# Editing a nanobody against a DUF5675 domain-containing protein

The target, a DUF5675 domain-containing protein from Bacteroidota: MKLELIRTYFPNGTNGTIFLNGKILCYSIELPWHNNLSRISCIPEGTYELRKRYSPKYKWHLLLNNVPNRQLILIHVANDAKKELKGCIAPVSLLTAEGKGLESRIALKKINAIVFPELDQNKSRTPPSTSGTITSFLTIKS

The starting nanobody, numbered sequentially: EVQLVESGGGVVQPGGSLRLSCVASRILANILALAWYRQTPGNQRDWLATIIIDGGTGYADSVKGRFTVSRDNAKNTVYLQMNSLRPEDTALYYCRDLLAPYWGQGTLVTVSS

In silico complex, binder last:
């Protein structure tokens, strides 16, 4: 599968559209770009491997792997990027302003419903191999 | 670039109706998320409604049930149908592509007897 986040940068937030195989899946909000500064900026553009992760706060969720100079960049619920995000990506069902949207939980469910089964296939594969490993990526660009 | 031009404002009595138009300079089908806002003097712009490419909509509580947003891709136009207008709906109304850095001039709506 091919997940893409196409961004538009604003002073008060970063809005985006998340595409699955070229079709709109949902929208996104992130912090403004501030040179990848921790807890202040959205993350750099690039292609990141998605991993399934568990925590008490978010339960099962998606982690972006190997983000330059950042840790624990997740895809999790938020409707207001400046108030609720420290660099993570929040899917939303619709946008309302720069870095703001609505129905983030519904949008997150859509993404997880697609990505979790693909990642779970790696655990059920009988003969593991490099060519047989299913990996999900998110490409972020503008 | 895509420019959006608001029109359809005017003076209307309480309880009346107006339909605002937001005309895109290019193909509206390339605008994935469009929203209506309004602004009174001395205040920030308030979000009213969003319409997305697949026809999905969302509304602020203050206008839900009275305002309807719709789009006509053939005419490159998004509409805001405003019914049961009240004096507190008096404001400058804007449309905006939420994925582009642009604000228009707006269109003035005055609700007064």
């Amino acid at each position: 599968m091919k997940l893409e986040l196409i961004r538009t940068y604003f002073p008060n937030g970063t809005n985006g559209t998340i595409f699955l195989n070229g079709k709109i899946l949902c929208y996104s909000i992130e912090l403004p770009w501030h040179n990848n500064l921790s807890r202040i900026s959205c993350i750099p553009e690039g292609t990141y491997e998605l991993r399934k992760r568990y925590s008490p706060k978010y339960k099962w969720h998606l982690l972006l792997n190997n983000v330059p100079n950042r840790q624990l960049i997740l895809i999790h619920v938020a409707n207001d990027a400046k108030k609720e995000l420290k660099g993570c990506i929040a899917p939303v069902s619709l946008l309302t302003a720069e870095g703001k949207g609505l129905e983030s939980r519904i949008a997150l469910k859509k993404i997880n419903a697609i990505v979790f089964p693909e990642l779970d296939q790696n655990k059920s594969r009988t003969p593991p191999s490099t060519s047989g490993t299913i990996t999900s990526f998110l490409t972020i660009k503008s | 670039e895509v420019q959006l031009v608001e029109s359809g404002g005017g003076v209307v009595q309480p309880g009346g109706s107006l339909r605002l138009s937001c005309v895109a300079s290019r193909i509206l089908a390339n605008i994935l998320a469009l929203a209506w806002y309004r602004q009174t003097p001395g205040n920030q712009r308030d979000w009213l409604a969003t319409i997305i490419i697949d026809g999905g909509t969302g509304y602020a509580d203050s206008v839900k049930g009275r305002f309807t947003v719709s789009r006509d891709n053939a005419k490159n136009t998004v509409y805001l149908q405003m019914n049961s207008l009240r004096p507190e709906d008096t404001a400058l109304y804007y449309c905006r592509d939420l994925l582009a850095p642009y604000w228009g001039q707006g269109t003035l709506v005055t609700v007064s007897s």

All structures and binding outcomes here are computed predictions, and none comes from an assay.

## Mutant 1

Problem: Say whether isoleucine in place of Leu98, in the binder's CDR3 loop, raises predicted binding.

Solution: It doesn't; it lowers it sharply. Leu98 rests against target Leu95 and Thr96 and makes a backbone hydrogen bond to Asn15. The mutant cannot be placed reliably, which suggests that side-chain shape matters here. The starting design stays.

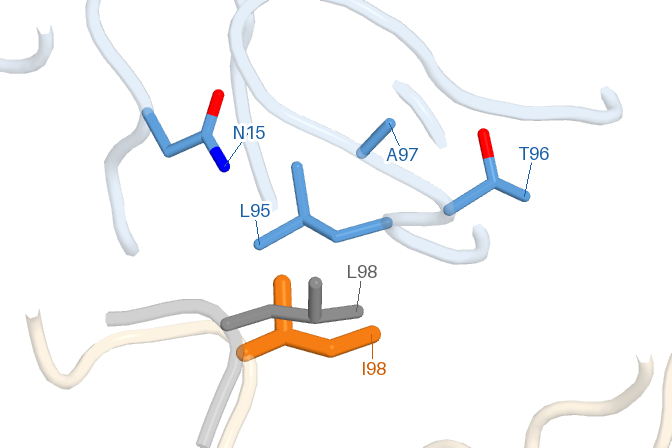
Isoleucine (orange) in place of binder Leu98 (gray), with target Asn15, Leu95, Thr96 and Ala97 in blue. The close-ups each come from a single predicted structure, whose polar contacts are dashed; only those that persist from model to model count as bonds in the text.

## Mutant 2

Problem: State whether phenylalanine in place of the binder's CDR3 Arg96 is favourable or unfavourable for predicted binding.

Solution: Strongly favourable. A salt bridge with target Glu98 gives way to packing against target Phe10, and binder Leu98 gains contact with target Ala97. Burying aromatic surface probably outweighs the lost charge pair. This becomes the best design so far.

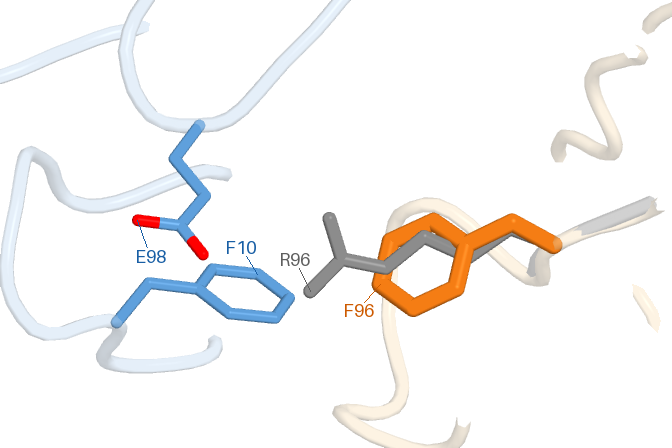
Phenylalanine in place of binder Arg96, with target Phe10 and Glu98.

## Mutant 3

Problem: Would the binder be expected to bind better or worse with valine in place of its CDR1 Leu32?

Solution: Much worse. Leu32 touches target Thr17 and Ile24 and makes a backbone hydrogen bond to Tyr27. Valine lies against Ile24 and Tyr27 but loses that bond and the Thr17 contact, while binder Ile52 loses target Leu94. Branching near the backbone may shift the loop. Leucine stays.

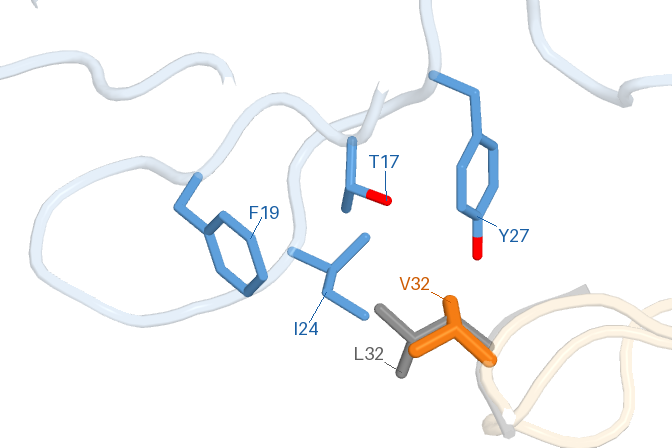
Valine in place of binder Leu32, with target Thr17, Phe19, Ile24 and Tyr27.

## Mutant 4

Problem: State how methionine in place of the binder's CDR3 Leu99 alters the modelled interaction.

Solution: It is greatly diminished. Methionine keeps the backbone hydrogen bond to target Thr8 and the contacts with Asn15 and Gly16, but loses Leu95. Leucine's forked tip probably fills this space better than a flexible, unbranched chain, and it is retained.

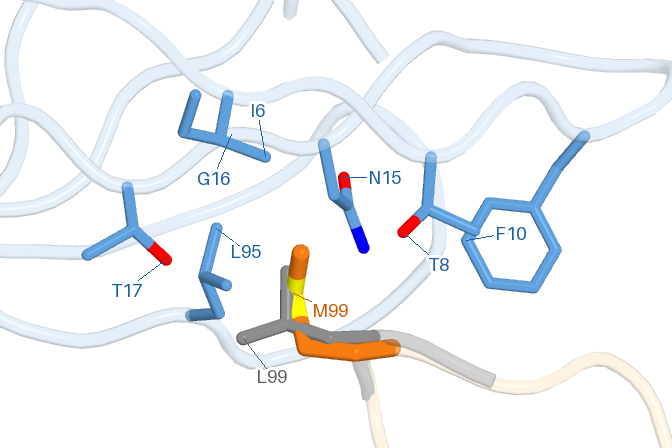
Methionine in place of binder Leu99, with target Thr8, Asn15, Gly16 and Leu95.

## Mutant 5

Problem: Say whether phenylalanine in place of binder Leu98 raises predicted binding.

Solution: It doesn't; it lowers it steeply. Leucine fits against target Leu95, Thr96 and Ala97, whereas the mutant yields no dependable complex. A broad, rigid ring may be the wrong shape for this spot. The edit is dropped.

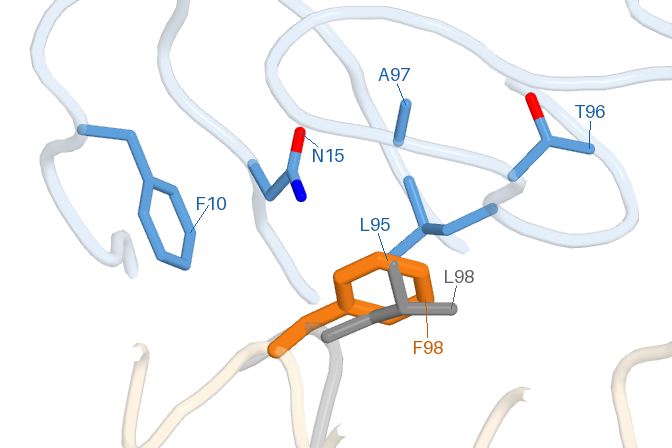
Phenylalanine in place of binder Leu98, overlaid on the earlier pose beside target Leu95, Thr96 and Ala97.

## Mutant 6

Problem: State whether tyrosine in place of binder Leu99 is favourable or unfavourable for computed binding.

Solution: Very unfavourable. The mutant's position on the target is uncertain, but tyrosine is plausibly too bulky for the space leucine occupies against target Asn15, Gly16 and Leu95. Leu99 remains.

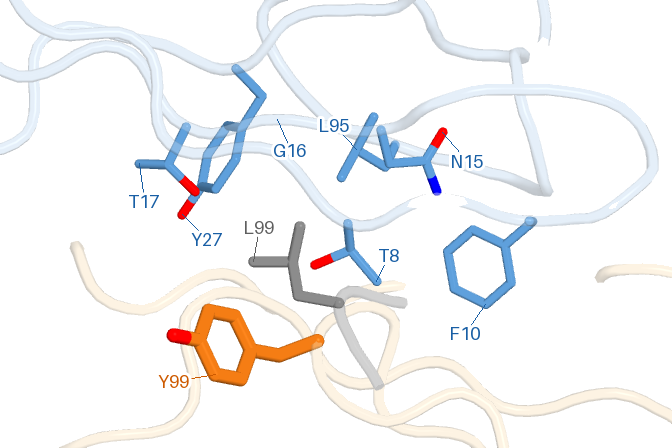
Tyrosine in place of binder Leu99, overlaid on the earlier pose beside target Thr8, Asn15, Gly16 and Leu95.

## Mutant 7

Problem: Would predicted binding be better or worse with serine in place of binder Leu32?

Solution: Worse. Serine keeps the backbone hydrogen bond to target Tyr27 and leans on that residue, but gives up Thr17 and Ile24. A small polar side chain apparently cannot cover the surface leucine does. The edit is set aside.

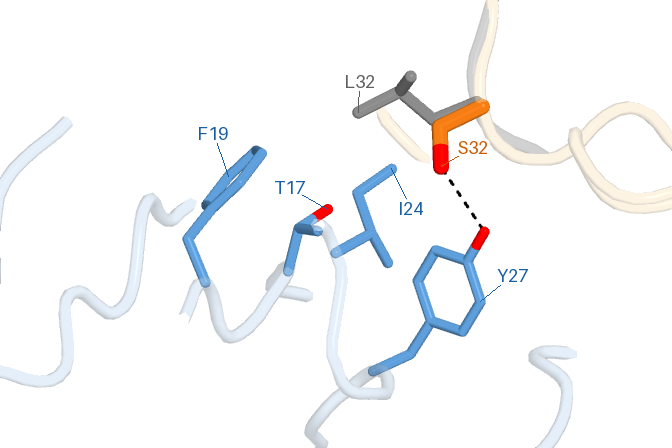
Serine in place of binder Leu32, with target Thr17, Ile24 and Tyr27.

## Mutant 8

Problem: State how alanine in place of the binder's CDR2 Thr50 alters the predicted interaction.

Solution: It is much weakened. Threonine both touches target Leu94 and hydrogen-bonds to the backbone of Leu95. Alanine is smaller and has no hydroxyl, which may be why no trustworthy arrangement emerges. Thr50 is kept.

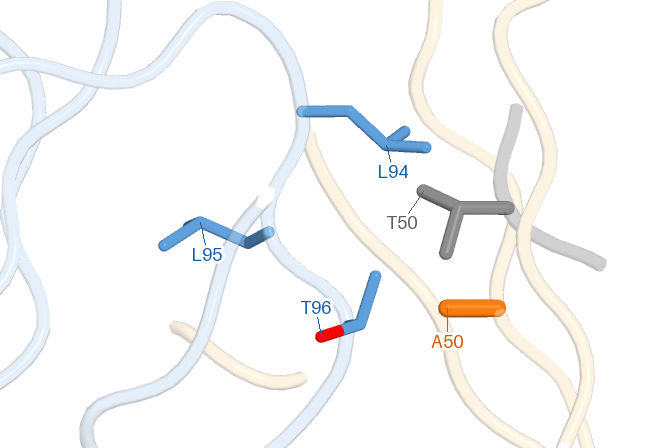
Alanine in place of binder Thr50, with target Leu94, Leu95 and Thr96.

## Mutant 9

Problem: Say whether proline in place of binder Leu32 raises modelled binding.

Solution: It doesn't; it lowers it. Proline contacts target Ile24 and Tyr27 and preserves the backbone hydrogen bond, but misses Thr17. Valine and serine miss it too, so leucine's reach seems to matter. Leu32 stays.

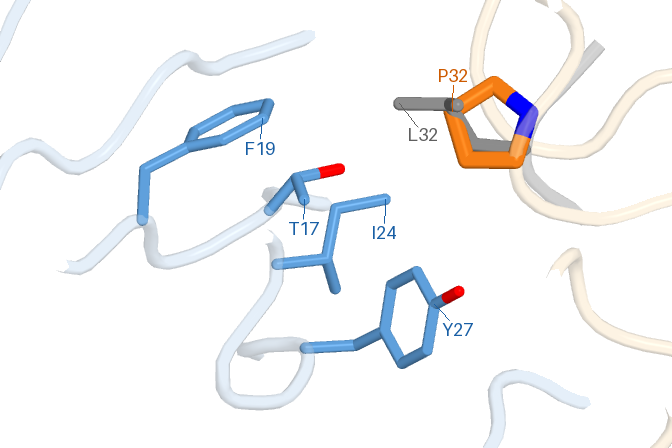
Proline in place of binder Leu32, with target Thr17, Ile24 and Tyr27.

## Mutant 10

Problem: State whether tyrosine in place of the binder's CDR2 Gly58 is favourable or unfavourable for predicted binding.

Solution: Highly unfavourable. Glycine only grazes target Leu94, and the mutant finds no convincing fit. There may be no room for a ring, or the binder may need glycine's flexibility; the contacts do not settle it. Glycine remains.

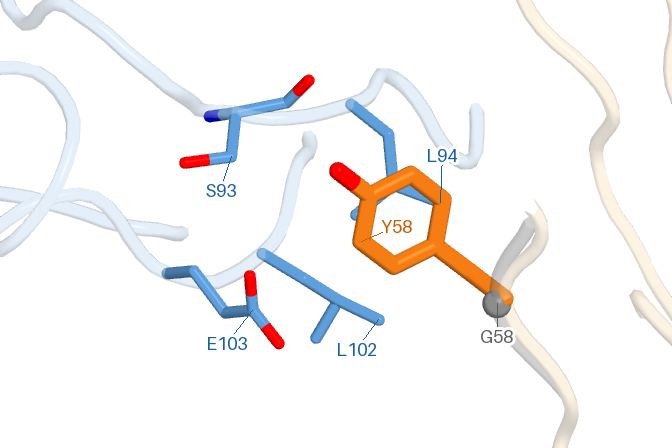
Tyrosine in place of binder Gly58, overlaid on the earlier pose beside target Ser93, Leu94, Leu102 and Glu103.

## Mutant 11

Problem: Would the binder be expected to bind better or worse with aspartate in place of its CDR3 Pro101?

Solution: Far worse. Proline sits against target Phe10, while aspartate leaves the complex poorly defined. A negative charge probably suits that aromatic surface badly, and losing proline may also loosen the loop. The edit is discarded.

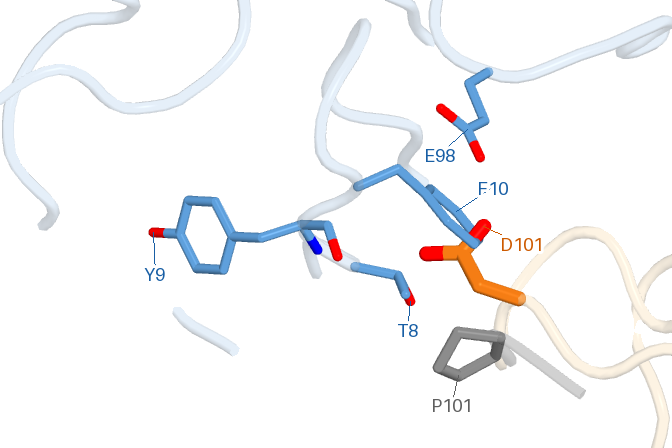
Aspartate in place of binder Pro101, overlaid on the earlier pose beside target Phe10 and Glu98.

## Mutant 12

Problem: State how glutamine in place of the binder's CDR2 Ile52 alters the computed interaction.

Solution: It is enhanced. Glutamine keeps isoleucine's packing against target Tyr27 and Leu94 and adds hydrogen bonds to the backbone of Ser93 and Leu95. Its amide likely satisfies exposed polar groups on that strand. Gln52 joins Phe96 in the best design so far.

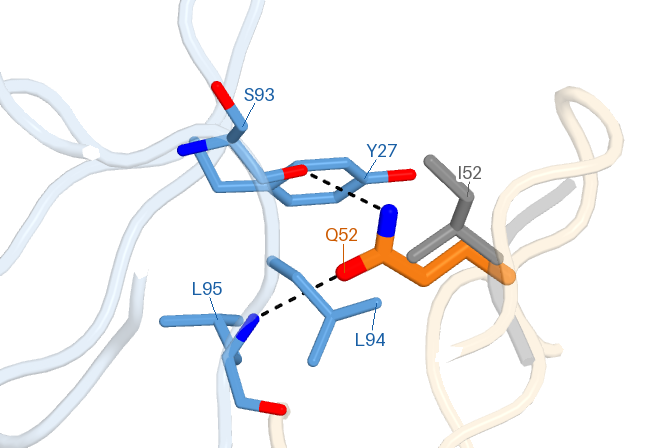
Glutamine in place of binder Ile52, with target Tyr27, Ser93, Leu94 and Leu95.

## Mutant 13

Problem: Say whether aspartate in place of binder Leu98 raises predicted binding.

Solution: It doesn't; it lowers it greatly. No reliable placement results. Burying a charge where leucine meets target Leu95, Thr96 and Ala97 is probably costly. Leucine is retained.

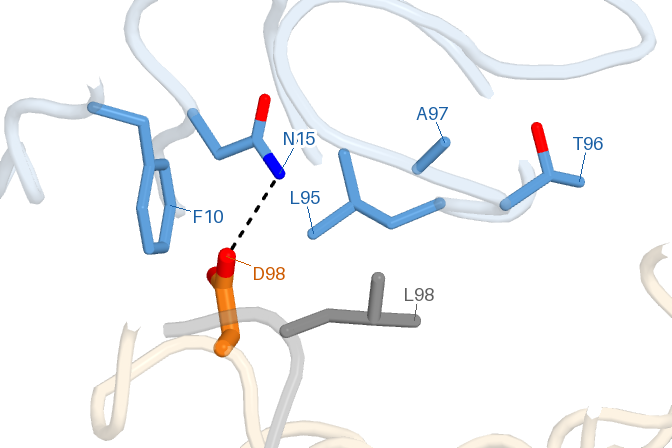
Aspartate in place of binder Leu98, with target Asn15, Leu95, Thr96 and Ala97.

## Mutant 14

Problem: State whether histidine in place of binder Leu98 is favourable or unfavourable for modelled binding.

Solution: Strongly unfavourable. Like isoleucine, phenylalanine and aspartate, this polar ring leaves the binding geometry in doubt. The target surface from Leu95 to Ala97 seems to need leucine's shape as well as its hydrophobicity. Leu98 stays.

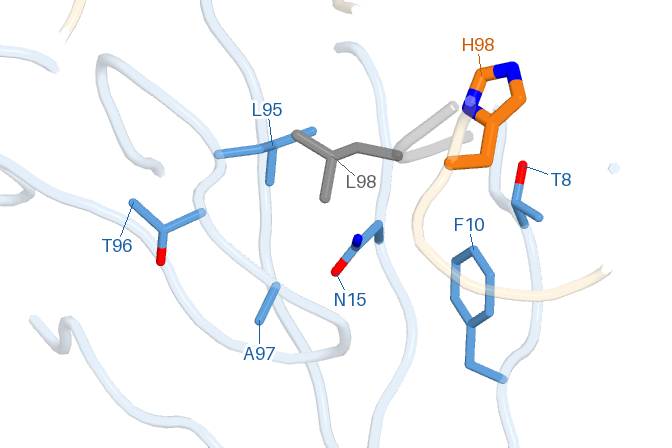
Histidine in place of binder Leu98, overlaid on the earlier pose beside target Leu95, Thr96 and Ala97.

## Mutant 15

Problem: Would predicted binding be better or worse with valine in place of binder Gln52?

Solution: Worse. Valine still touches target Tyr27 and Leu94 but, like isoleucine, offers no hydrogen bonds to the Ser93 and Leu95 backbone. This points to those bonds as glutamine's advantage. Gln52 is kept.

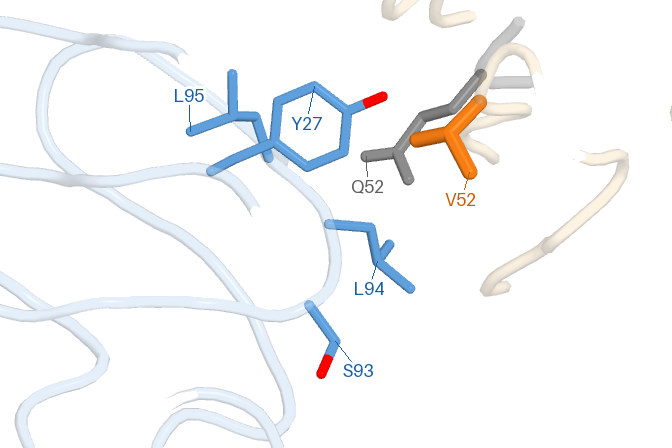
Valine in place of binder Gln52, with target Tyr27, Ser93, Leu94 and Leu95.

## Mutant 16

Problem: State how glutamate in place of binder Gln52 alters the predicted interaction.

Solution: It is severely diminished. Packing against target Tyr27 and Leu94 survives, but the hydrogen bonds to Ser93 and Leu95 vanish, and binder Leu98 loses target Thr96. A carboxylate cannot donate hydrogen bonds and may repel backbone carbonyls, which could explain a larger loss than valine's. Glutamine remains.

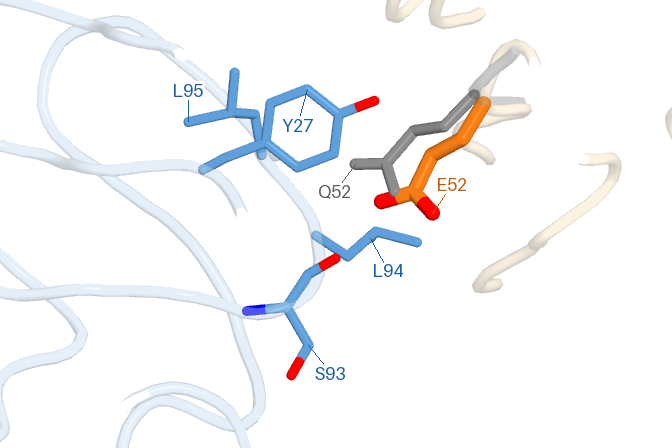
Glutamate in place of binder Gln52, with target Tyr27, Ser93, Leu94 and Leu95.

## What this target wants from a binder

The best design overall carries phenylalanine in place of Arg96 and glutamine in place of Ile52. It is predicted to bind far better than the start, with a confidently modelled interface.

Its sequence: EVQLVESGGGVVQPGGSLRLSCVASRILANILALAWYRQTPGNQRDWLATIQIDGGTGYADSVKGRFTVSRDNAKNTVYLQMNSLRPEDTALYYCFDLLAPYWGQGTLVTVSS

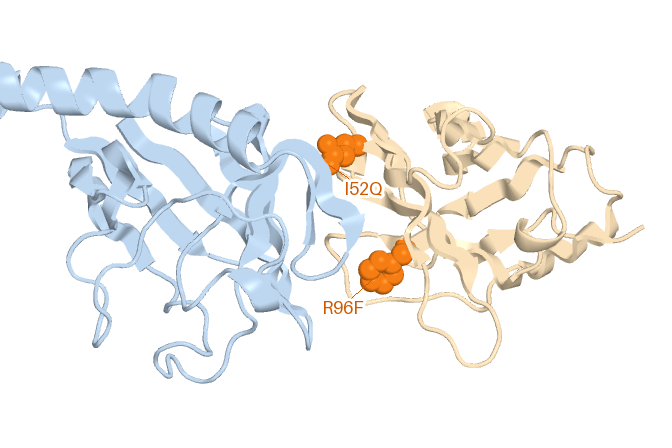
The final complex, with the target pale blue, the binder pale orange and binder Phe96 and Gln52 as orange spheres.

The predictions favour close nonpolar packing on the target's strands. In the binder, that means Phe96 and Pro101 against target Phe10, Leu98 against target Leu95 to Ala97, Leu99 reaching target Leu95, and Leu32 spanning target Thr17 and Ile24.

They also favour neutral hydrogen-bonding side chains, binder Thr50 and Gln52, facing the target backbone at Ser93 and Leu95. The binder's framework Tyr37 and Trp47 contact the same strand, though no edit tests them.

The changes to avoid in the binder, by these predictions, are reshaping those leucines even conservatively, removing the hydrogen-bond donors at 50 and 52, adding a bulky ring at 58, and placing a negative charge at 52, 98 or 101.